# Antibody contacts on a Roseomonas plasmid stabilization protein

A glutamate stands out among the alanines and leucines of one helix in this target, a plasmid stabilization system protein from Roseomonas. The starting antibody Fv meets it with hydrogen bonds from two loops.

Target sequence: MRRELFVPRAALELEQAAVRLAADRPQAAEAFLAAALTAARRLATNPGLGSSRAYVPQRYHFWPLVRFNYLLVYDATREPIQILRVVHTARDLPRLLSDLKS

Starting design: VH: EVQLQESGPSLVKPSQTLSLTCSVTGDPFASLYQSWIRKFPGNKLEYMGYIFPNETVDYHPSLKSRISITRDTSKNQHYLQLSSVTTEDTATYYCANLGGVYWGEGTLVTVSA VL: DIVLTQSPATLSVTPGDSVSLSCRASQSIGDHLHWYQQKSHESPRLLIKYAATLLSGIPSRFSGSGSGTDFTLSINSVETEDFGMYFCQQLKPDPVTFGGGTKLEIK

This is the structural model for those sequences.
Amino acid sequence: MRRELFVPRAALELEQAAVRLAADRPQAAEAFLAAALTAARRLATNPGLGSSRAYVPQRYHFWPLVRFNYLLVYDATREPIQILRVVHTARDLPRLLSDLKS
Amino acid sequence: EVQLQESGPSLVKPSQTLSLTCSVTGDPFASLYQSWIRKFPGNKLEYMGYIFPNETVDYHPSLKSRISITRDTSKNQHYLQLSSVTTEDTATYYCANLGGVYWGEGTLVTVSA
Amino acid sequence: DIVLTQSPATLSVTPGDSVSLSCRASQSIGDHLHWYQQKSHESPRLLIKYAATLLSGIPSRFSGSGSGTDFTLSINSVETEDFGMYFCQQLKPDPVTFGGGTKLEIK
Repeated sequence: MRRELFVPRAALELEQAAVRLAADRPQAAEAFLAAALTAARRLATNPGLGSSRAYVPQRYHFWPLVRFNYLLVYDATREPIQILRVVHTARDLPRLLSDLKS
Repeated sequence: EVQLQESGPSLVKPSQTLSLTCSVTGDPFASLYQSWIRKFPGNKLEYMGYIFPNETVDYHPSLKSRISITRDTSKNQHYLQLSSVTTEDTATYYCANLGGVYWGEGTLVTVSA
Repeated sequence: DIVLTQSPATLSVTPGDSVSLSCRASQSIGDHLHWYQQKSHESPRLLIKYAATLLSGIPSRFSGSGSGTDFTLSINSVETEDFGMYFCQQLKPDPVTFGGGTKLEIK
């Protein structure tokens, strides 16, 4: 089975998001974690499922965790795929992801 | 708050398997990824690997053939096994969350005949 | 592997001095660099994440700067509790690596 890799920044962001959601309701944090892990596994088998954005190179794809207002940002060309970021959809994404432009 | 504590033997013979436990207490969502780091004599730090809550692992390539990181969520524990040790594996071993905010106290493991 | 070269290896100062510690990466790592302090008989303590973001509870005399390959940890007016080892860590994986450290000691 193909495996996915949350890089250290994405792993930390996943933790911070789960902690934030658990402060409101622990079950929301568990549901978020399950959704993120399930999505990452799905993307590992079908890297093309996510969308691209004009402000980063095409190899970077985006997958929404719609119930939670978070996005997974990943490198669709890596084997295994790399989840690079876990970010809230309300953030200024072009600024937040500016390190991916180069 | 998260608290981490390493435990295991302080002396291991060459060719044996080094086995350590990290016990985690406090907020389970503040330390989702558990990593192992070691500090060699001479103050050199080496990242060894980490484990994700679904038991996915990522290992330092130089250790990949000898390392195993596992977890038991019912006990809030993570485990390090390093096989075929030599005196060069003598180090202080730490567990830490991947973000580096929470660290255990560290445990010195000496590999000696 | 990405090599992090810290300099100087040892820095001897008097309390009240201001100092800068260098970390140089063998290839660009963007802002993916953390700074740690480790005192004798203690675990590492994260001071700065992502090159310049000071962690909550860390004194404001600590600051970080740099991006790409050259990074600096600055301590304005060193206090006696600041003596110890300082490590940089890069988090652009494959694999994650640490610098060799700088020892900050009393002159």

Numbering runs sequentially along each chain. Structures and outcomes alike are computed, with each effect coming from a comparison of predicted interfaces rather than from measurement.

The glutamate is target E15, held by heavy-chain N97 and the backbone of heavy-chain L32 and Y33. Toward the start of the helix, the light chain covers target P8, R9 and L12. Each mutant is built on the baseline, the best design so far. Antibody residues carry a chain name, and all others belong to the target.

## CDR-H1 beside E15

The first mutant is heavy-chain Y33V. The tyrosine packs against A11 and L14, and its backbone hydrogen-bonds to E15. Modelling places the mutant above the baseline, and it becomes the new baseline.

Valine keeps the backbone bond but gives up the packing. Heavy-chain F52 now reaches A11, and heavy-chain V57 touches M1 and pairs backbone to backbone with E4, while light-chain P93 leaves P8. The smaller side chain probably lets CDR-H2 settle against the target.

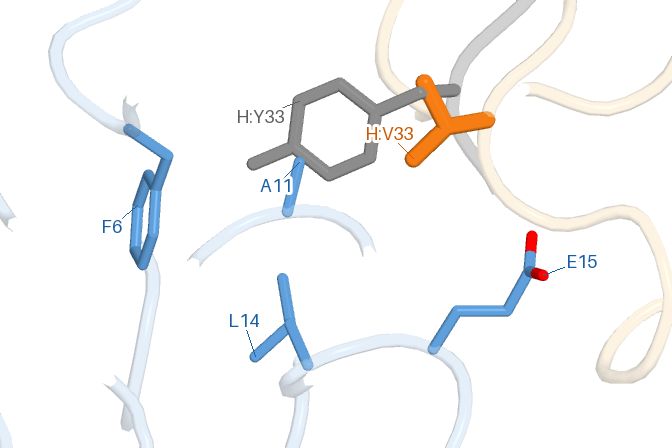
Heavy-chain Y33V, with the old side chain in gray, the new one in orange, and target F6, A11, L14 and E15 in blue. These views use one predicted model apiece and draw its polar contacts as dashes; the description keeps to bonds found in a majority of the models.

## The rim and CDR-L3

Heavy-chain D58Y and light-chain G30S replace two residues with no steady target contact. This mutant is predicted to bind about as well as the baseline, which stays. The tyrosine only grazes L5 and the serine only grazes D99, so both probably sit too far out to matter much.

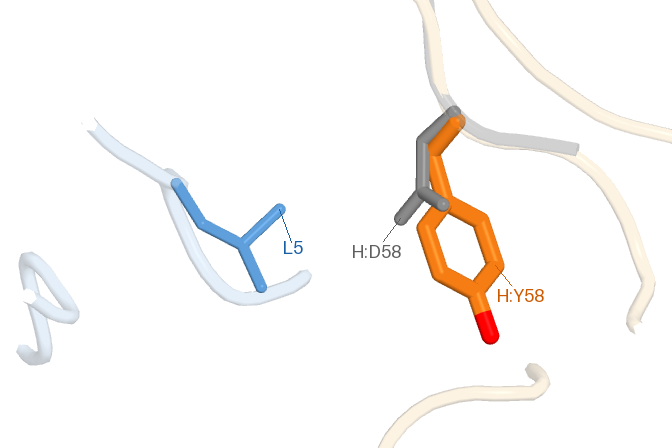
Heavy-chain D58Y beside target L5.

Light-chain K92G removes a lysine that brushes P8 and D99. Against the target, its predicted performance is on a par with the baseline, and it is not kept. Glycine lightly touches P8 and R9, and light-chain D94 gains packing on P8. In this baseline, the lysine appears to add little.

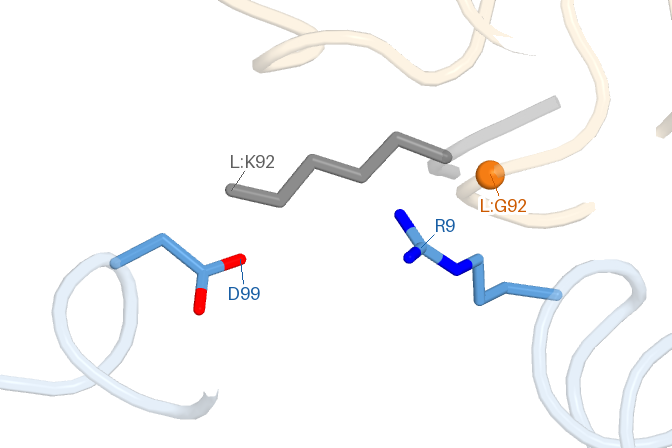
Light-chain K92G with target R9 and D99.

Light-chain L91F enlarges a leucine in light contact with P8, R9 and L12. Of the two designs, the baseline is by far the better predicted binder. The mutant cannot be placed on the target with confidence. The ring may be awkward to fit so near the helix, though no contacts are available to confirm that.

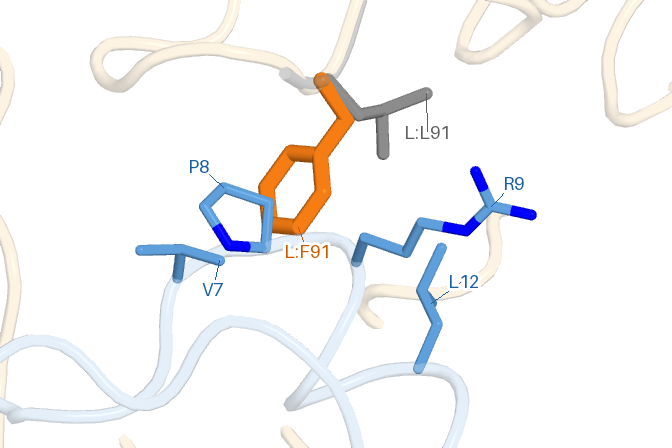
Light-chain L91F laid onto the earlier design's pose, with target V7, P8, R9 and L12.

## CDR-H2 and the light-chain contacts with R9

Heavy-chain F52W alters a phenylalanine that packs against E4, F6, A11, L14 and L37. The calculation puts it far below the baseline, and no reliable binding mode emerges. Phenylalanine probably fills this mostly nonpolar recess already, leaving too little room for tryptophan.

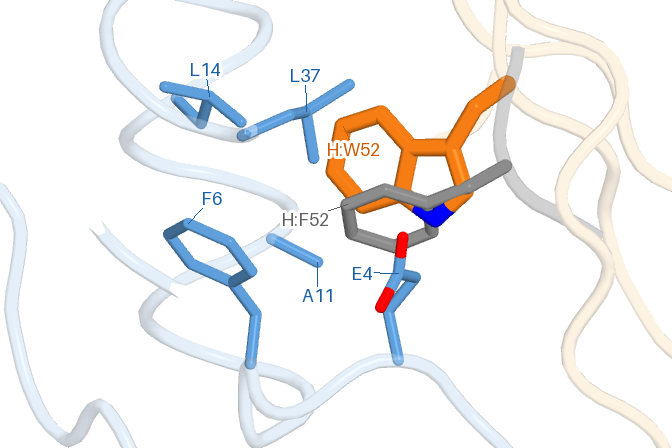
Heavy-chain F52W among target E4, F6, A11, L14 and L37.

Another mutant combines heavy-chain N54D with light-chain H32V and P93D. The asparagine rests on L37, the histidine packs against and hydrogen-bonds to R9, and the proline has no steady contact. This mutant is expected to bind far more tightly than the baseline, and all three changes carry forward.

Heavy-chain D54 keeps L37, forms a salt bridge with R41 and hydrogen-bonds through its backbone to R2, although it lies near the like-charged E4. Light-chain V32 retains only the packing on R9, and light-chain D93 grazes P8. Heavy-chain G99 adds a backbone bond to E15, and light-chain Y50 trades packing on R9 for a hydrogen bond to Q16. Better charge pairing and the added bonds plausibly help, but no single change can take the credit.

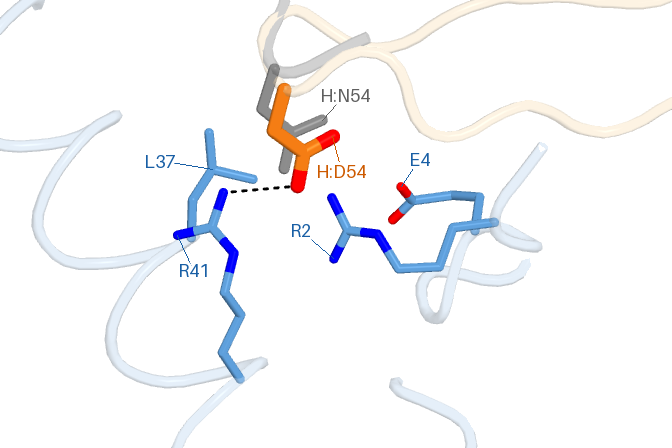
Heavy-chain N54D with target R2, E4, L37 and R41.

Heavy-chain Y50N is paired with light-chain D31N. The tyrosine skims E4, F6, V7, P8 and A11, while the aspartate forms a salt bridge with R9. In the prediction, this form performs far worse than the baseline and has no dependable placement. Losing the broad ring, the charge pair or both could be responsible.

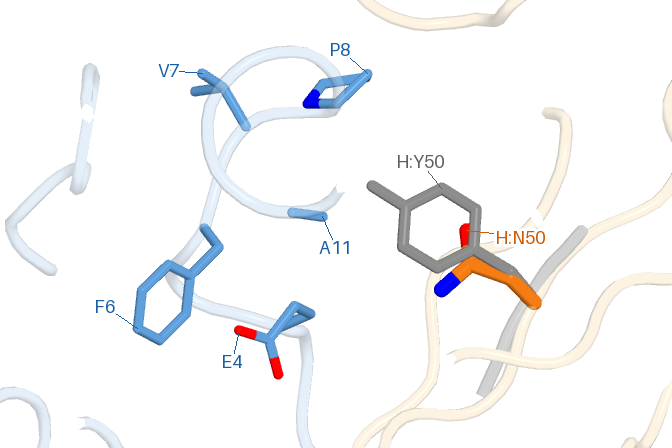
Heavy-chain Y50N laid onto the earlier design's pose, with target E4, F6, V7, P8 and A11.

## Both ends of the helix

Heavy-chain F29L and G99R come with light-chain D31E. The phenylalanine covers A18, A22, A29 and E30, the glycine backbone bonds to E15, and the aspartate pairs with R9. Between mutant and baseline, the prediction strongly favors the baseline, and the mutant's position is uncertain. Arginine may crowd the close approach to E15, or the longer acid may meet R9 poorly, but the effects cannot be separated.

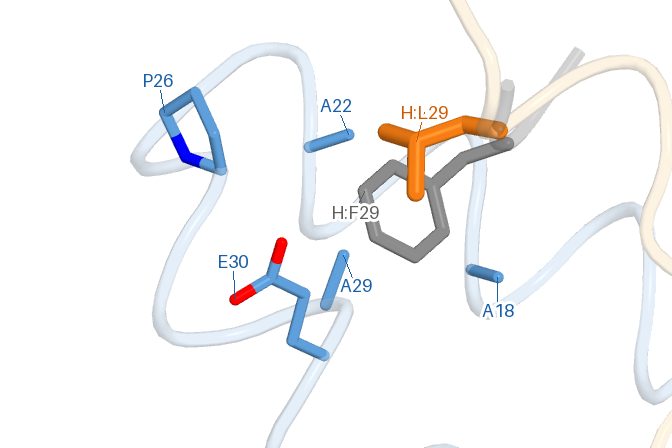
Heavy-chain F29L laid onto the earlier design's pose, with target A18, A22, P26, A29 and E30.

Heavy-chain Y59H joins light-chain K49L and L91P. The tyrosine and the framework lysine just reach M1 and Q16 respectively, while the leucine now shares a backbone-to-backbone hydrogen bond with R9. Modelling ranks this mutant far below the baseline, without a trustworthy complex. Proline lacks an amide hydrogen and restricts the backbone, so it may disrupt the loop at R9, though the other changes could contribute.

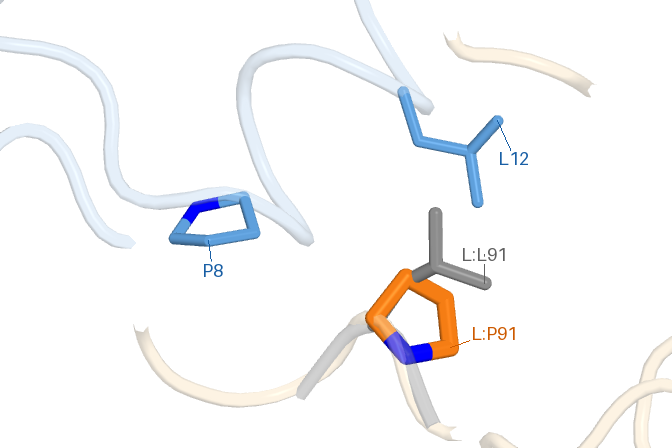
Light-chain L91P laid onto the earlier design's pose, with target P8 and L12.

Heavy-chain F29N and Y59F alter the ring over A18, A22, A29 and E30 and the tyrosine that skims M1. The mutant should, by prediction, bind as well as the baseline, which is retained. Heavy-chain N29 still packs on A22 and A29 and hydrogen-bonds to the P26 backbone, while heavy-chain F59 packs on M1. These gains may offset the lost ring, which appears dispensable.

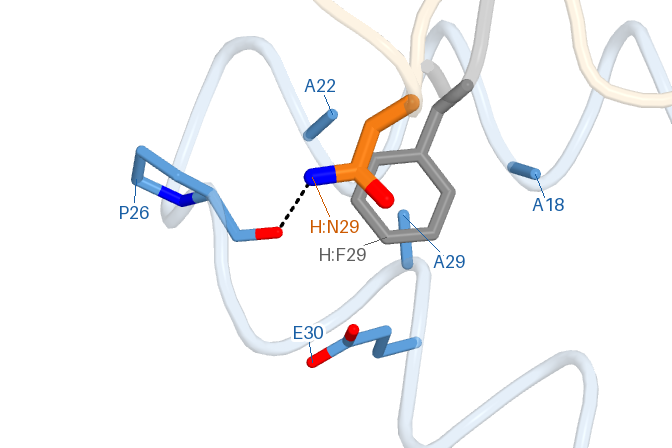
Heavy-chain F29N with target A18, A22, P26, A29 and E30.

Heavy-chain P53L and E55D are combined with light-chain L91F. The proline packs on L33, the glutamate grazes M1, and the leucine backbone bonds to R9. The computed performance is worse than the baseline's.

Here light-chain F91 does find a place against P8, R9 and L12, but without the backbone bond. Heavy-chain L53 packs on L37 instead of L33, heavy-chain D55 has no steady contact, and heavy-chain F52 and T56 both lose E4. The added packing probably fails to repay the lost hydrogen bonds.

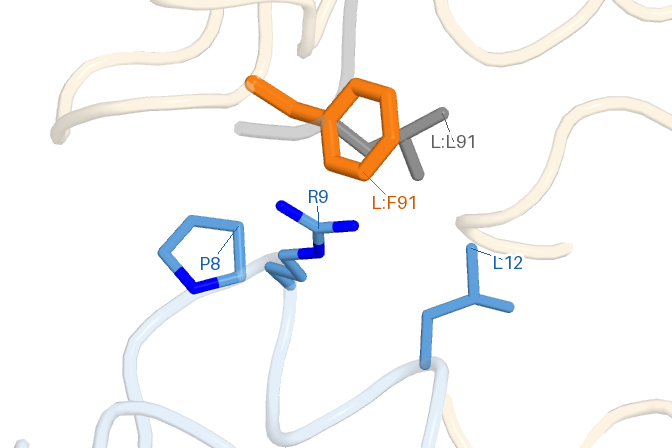
Light-chain L91F against target P8, R9 and L12.

## CDR-H1 and the alanine-rich patch

Heavy-chain F29V and S31R replace the ring over A18, A22, A29 and E30 and a serine that brushes E15. Of mutant and baseline, the mutant is the better predicted binder, and both changes carry forward.

Heavy-chain V29 packs on V19, while heavy-chain R31 makes no steady contact. Heavy-chain L32 leaves E15 for A18 and A29. Heavy-chain V33 now packs on E15, and both of the loop's backbone bonds to that residue disappear. Removing the ring may let leucine settle onto the alanines, although neither change is tested alone.

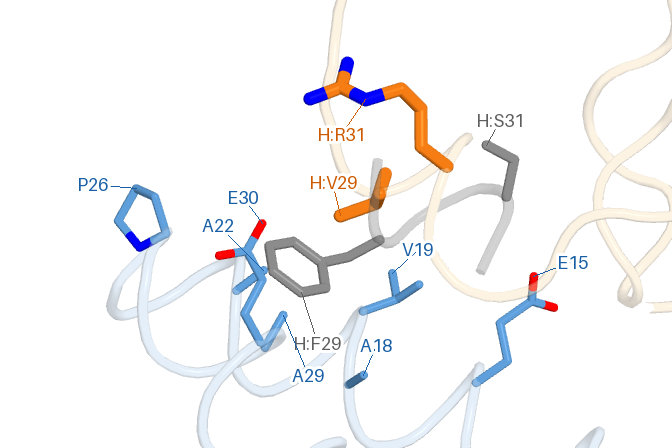
Heavy-chain F29V and S31R with target E15, A18, V19, A22, P26, A29 and E30.

Heavy-chain L32H changes the leucine now lying on A18, A29 and L33. The calculation places it below the baseline. Histidine only skims E15, V19 and L33, heavy-chain V29 loses V19, and heavy-chain T56 loses its bond to E4. Heavy-chain R31 gains a salt bridge with E30, but that does not compensate. A polar ring seems a poor match for this nonpolar patch.

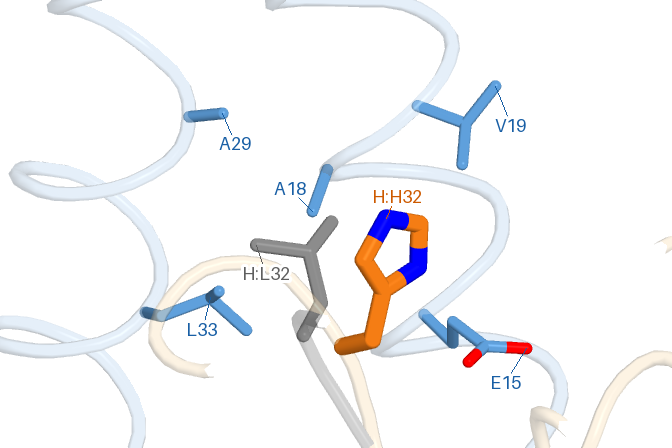
Heavy-chain L32H with target E15, A18, V19, A29 and L33.

## CDR-L3 and the contacts with L33

Heavy-chain L32H returns with light-chain L91V and K92G. The heavy-chain leucine covers A18, A29 and L33, the light-chain leucine bonds to R9 and packs on L12, and the lysine grazes V7, P8 and R9. This mutant is expected to bind far less tightly than the baseline, and it has no convincing placement. Since the histidine alone costs less, the light-chain changes probably add to the loss.

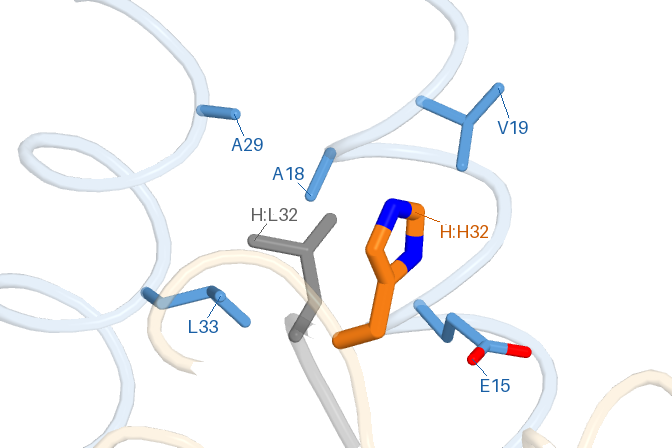
Heavy-chain L32H laid onto the earlier design's pose, with target E15, A18, V19, A29 and L33.

Light-chain K92G on its own removes that lysine and its light contact with V7, P8 and R9. On this baseline, it is predicted to perform far worse. Glycine has no steady contact and heavy-chain L32 loses A18, which hardly explains so large a drop. Because the same change was neutral earlier, the loop may tolerate glycine's flexibility less well since neighboring light-chain P93 was replaced.

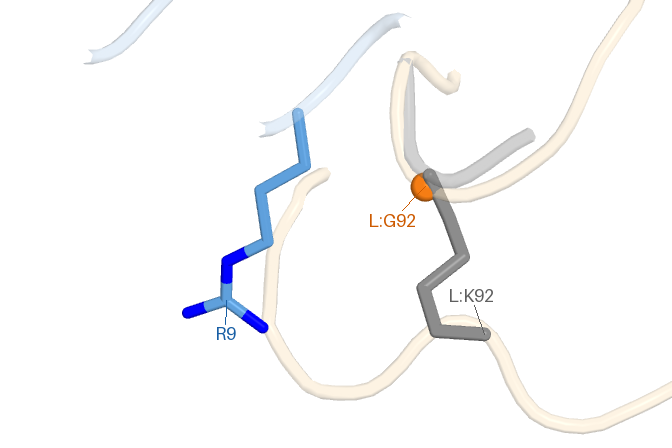
Light-chain K92G near target R9.

Heavy-chain P53F replaces the proline resting on L33. Of the two designs, the prediction prefers the baseline. Phenylalanine reaches more of the target, touching E30, L33, A34 and L37, but heavy-chain L32 loses A18 and A29, and heavy-chain T56 loses R2. As with leucine at this position, the larger residue may unsettle neighbors that proline keeps in place.

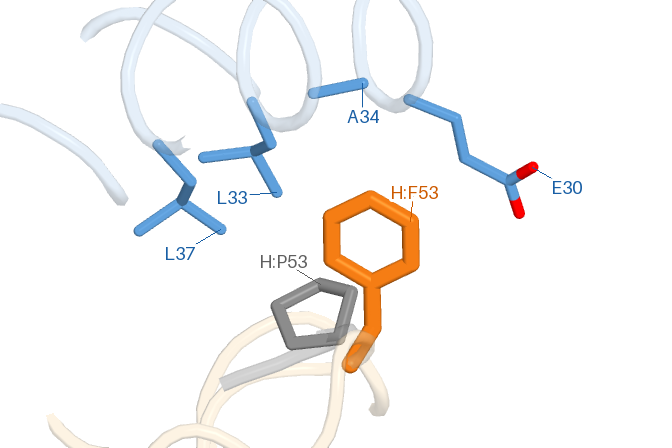
Heavy-chain P53F against target E30, L33, A34 and L37.

Heavy-chain P53F and light-chain K92G together replace the proline on L33 and the lysine skimming V7, P8 and R9. Modelling puts the pair far below the baseline. Neither new residue holds a steady contact, heavy-chain L32 loses A18, and heavy-chain V57 loses its backbone bond with E4. The result is consistent with each change being unfavorable alone on this baseline.

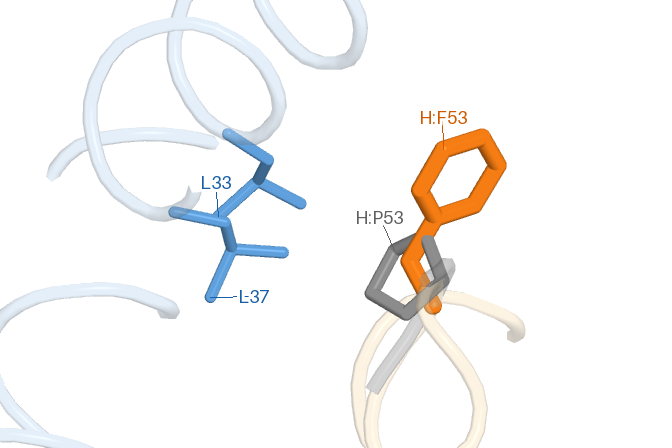
Heavy-chain P53F with target L33 and L37.

## The whole interface

The best design carries heavy-chain F29V, S31R, Y33V and N54D with light-chain H32V and P93D. Its interface is modelled with confidence, and it is predicted to bind far better than the starting design.

Final design: VH: EVQLQESGPSLVKPSQTLSLTCSVTGDPVARLVQSWIRKFPGNKLEYMGYIFPDETVDYHPSLKSRISITRDTSKNQHYLQLSSVTTEDTATYYCANLGGVYWGEGTLVTVSA VL: DIVLTQSPATLSVTPGDSVSLSCRASQSIGDVLHWYQQKSHESPRLLIKYAATLLSGIPSRFSGSGSGTDFTLSINSVETEDFGMYFCQQLKDDPVTFGGGTKLEIK

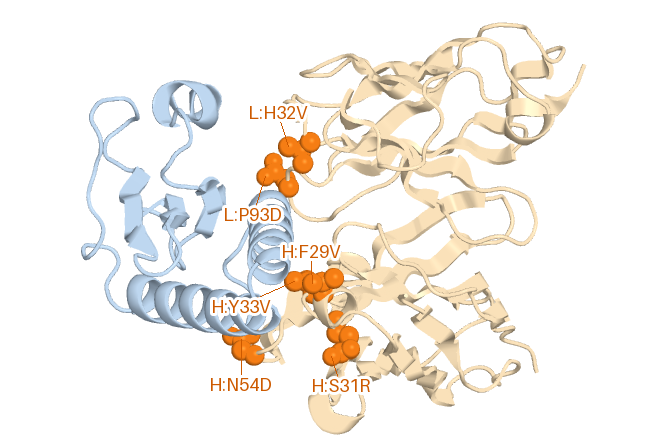
The final complex, with the target in pale blue, the antibody in pale orange and the side chains that differ from the start as orange spheres.

The predictions favor nonpolar side chains of carefully matched size. Heavy-chain F52 fills the recess formed by F6, A11, L14 and L37, with a compact valine at heavy-chain position 33 apparently making room for it. Heavy-chain L32 covers A18, A29 and L33, beside heavy-chain P53 on L33 and heavy-chain V29 on V19.

The favored polar contacts rely heavily on backbone. E15 is held by heavy-chain N97 and the backbone of heavy-chain L98 and G99. R2 and E4 meet heavy-chain D54, T56 and V57. R9 pairs with the short acid of light-chain D31 and the backbone of light-chain L91, while light-chain Y50 covers L12 and bonds to Q16.

The predictions argue against larger residues at heavy-chain positions 52 and 53 or light-chain position 91, histidine at heavy-chain position 32 and, in the final design, glycine at light-chain position 92. Replacing heavy-chain Y50, heavy-chain G99 or light-chain D31 also looks risky, though the evidence comes only from combined changes. On this target, a side chain's extra contacts seem to help little when they displace those of its neighbors.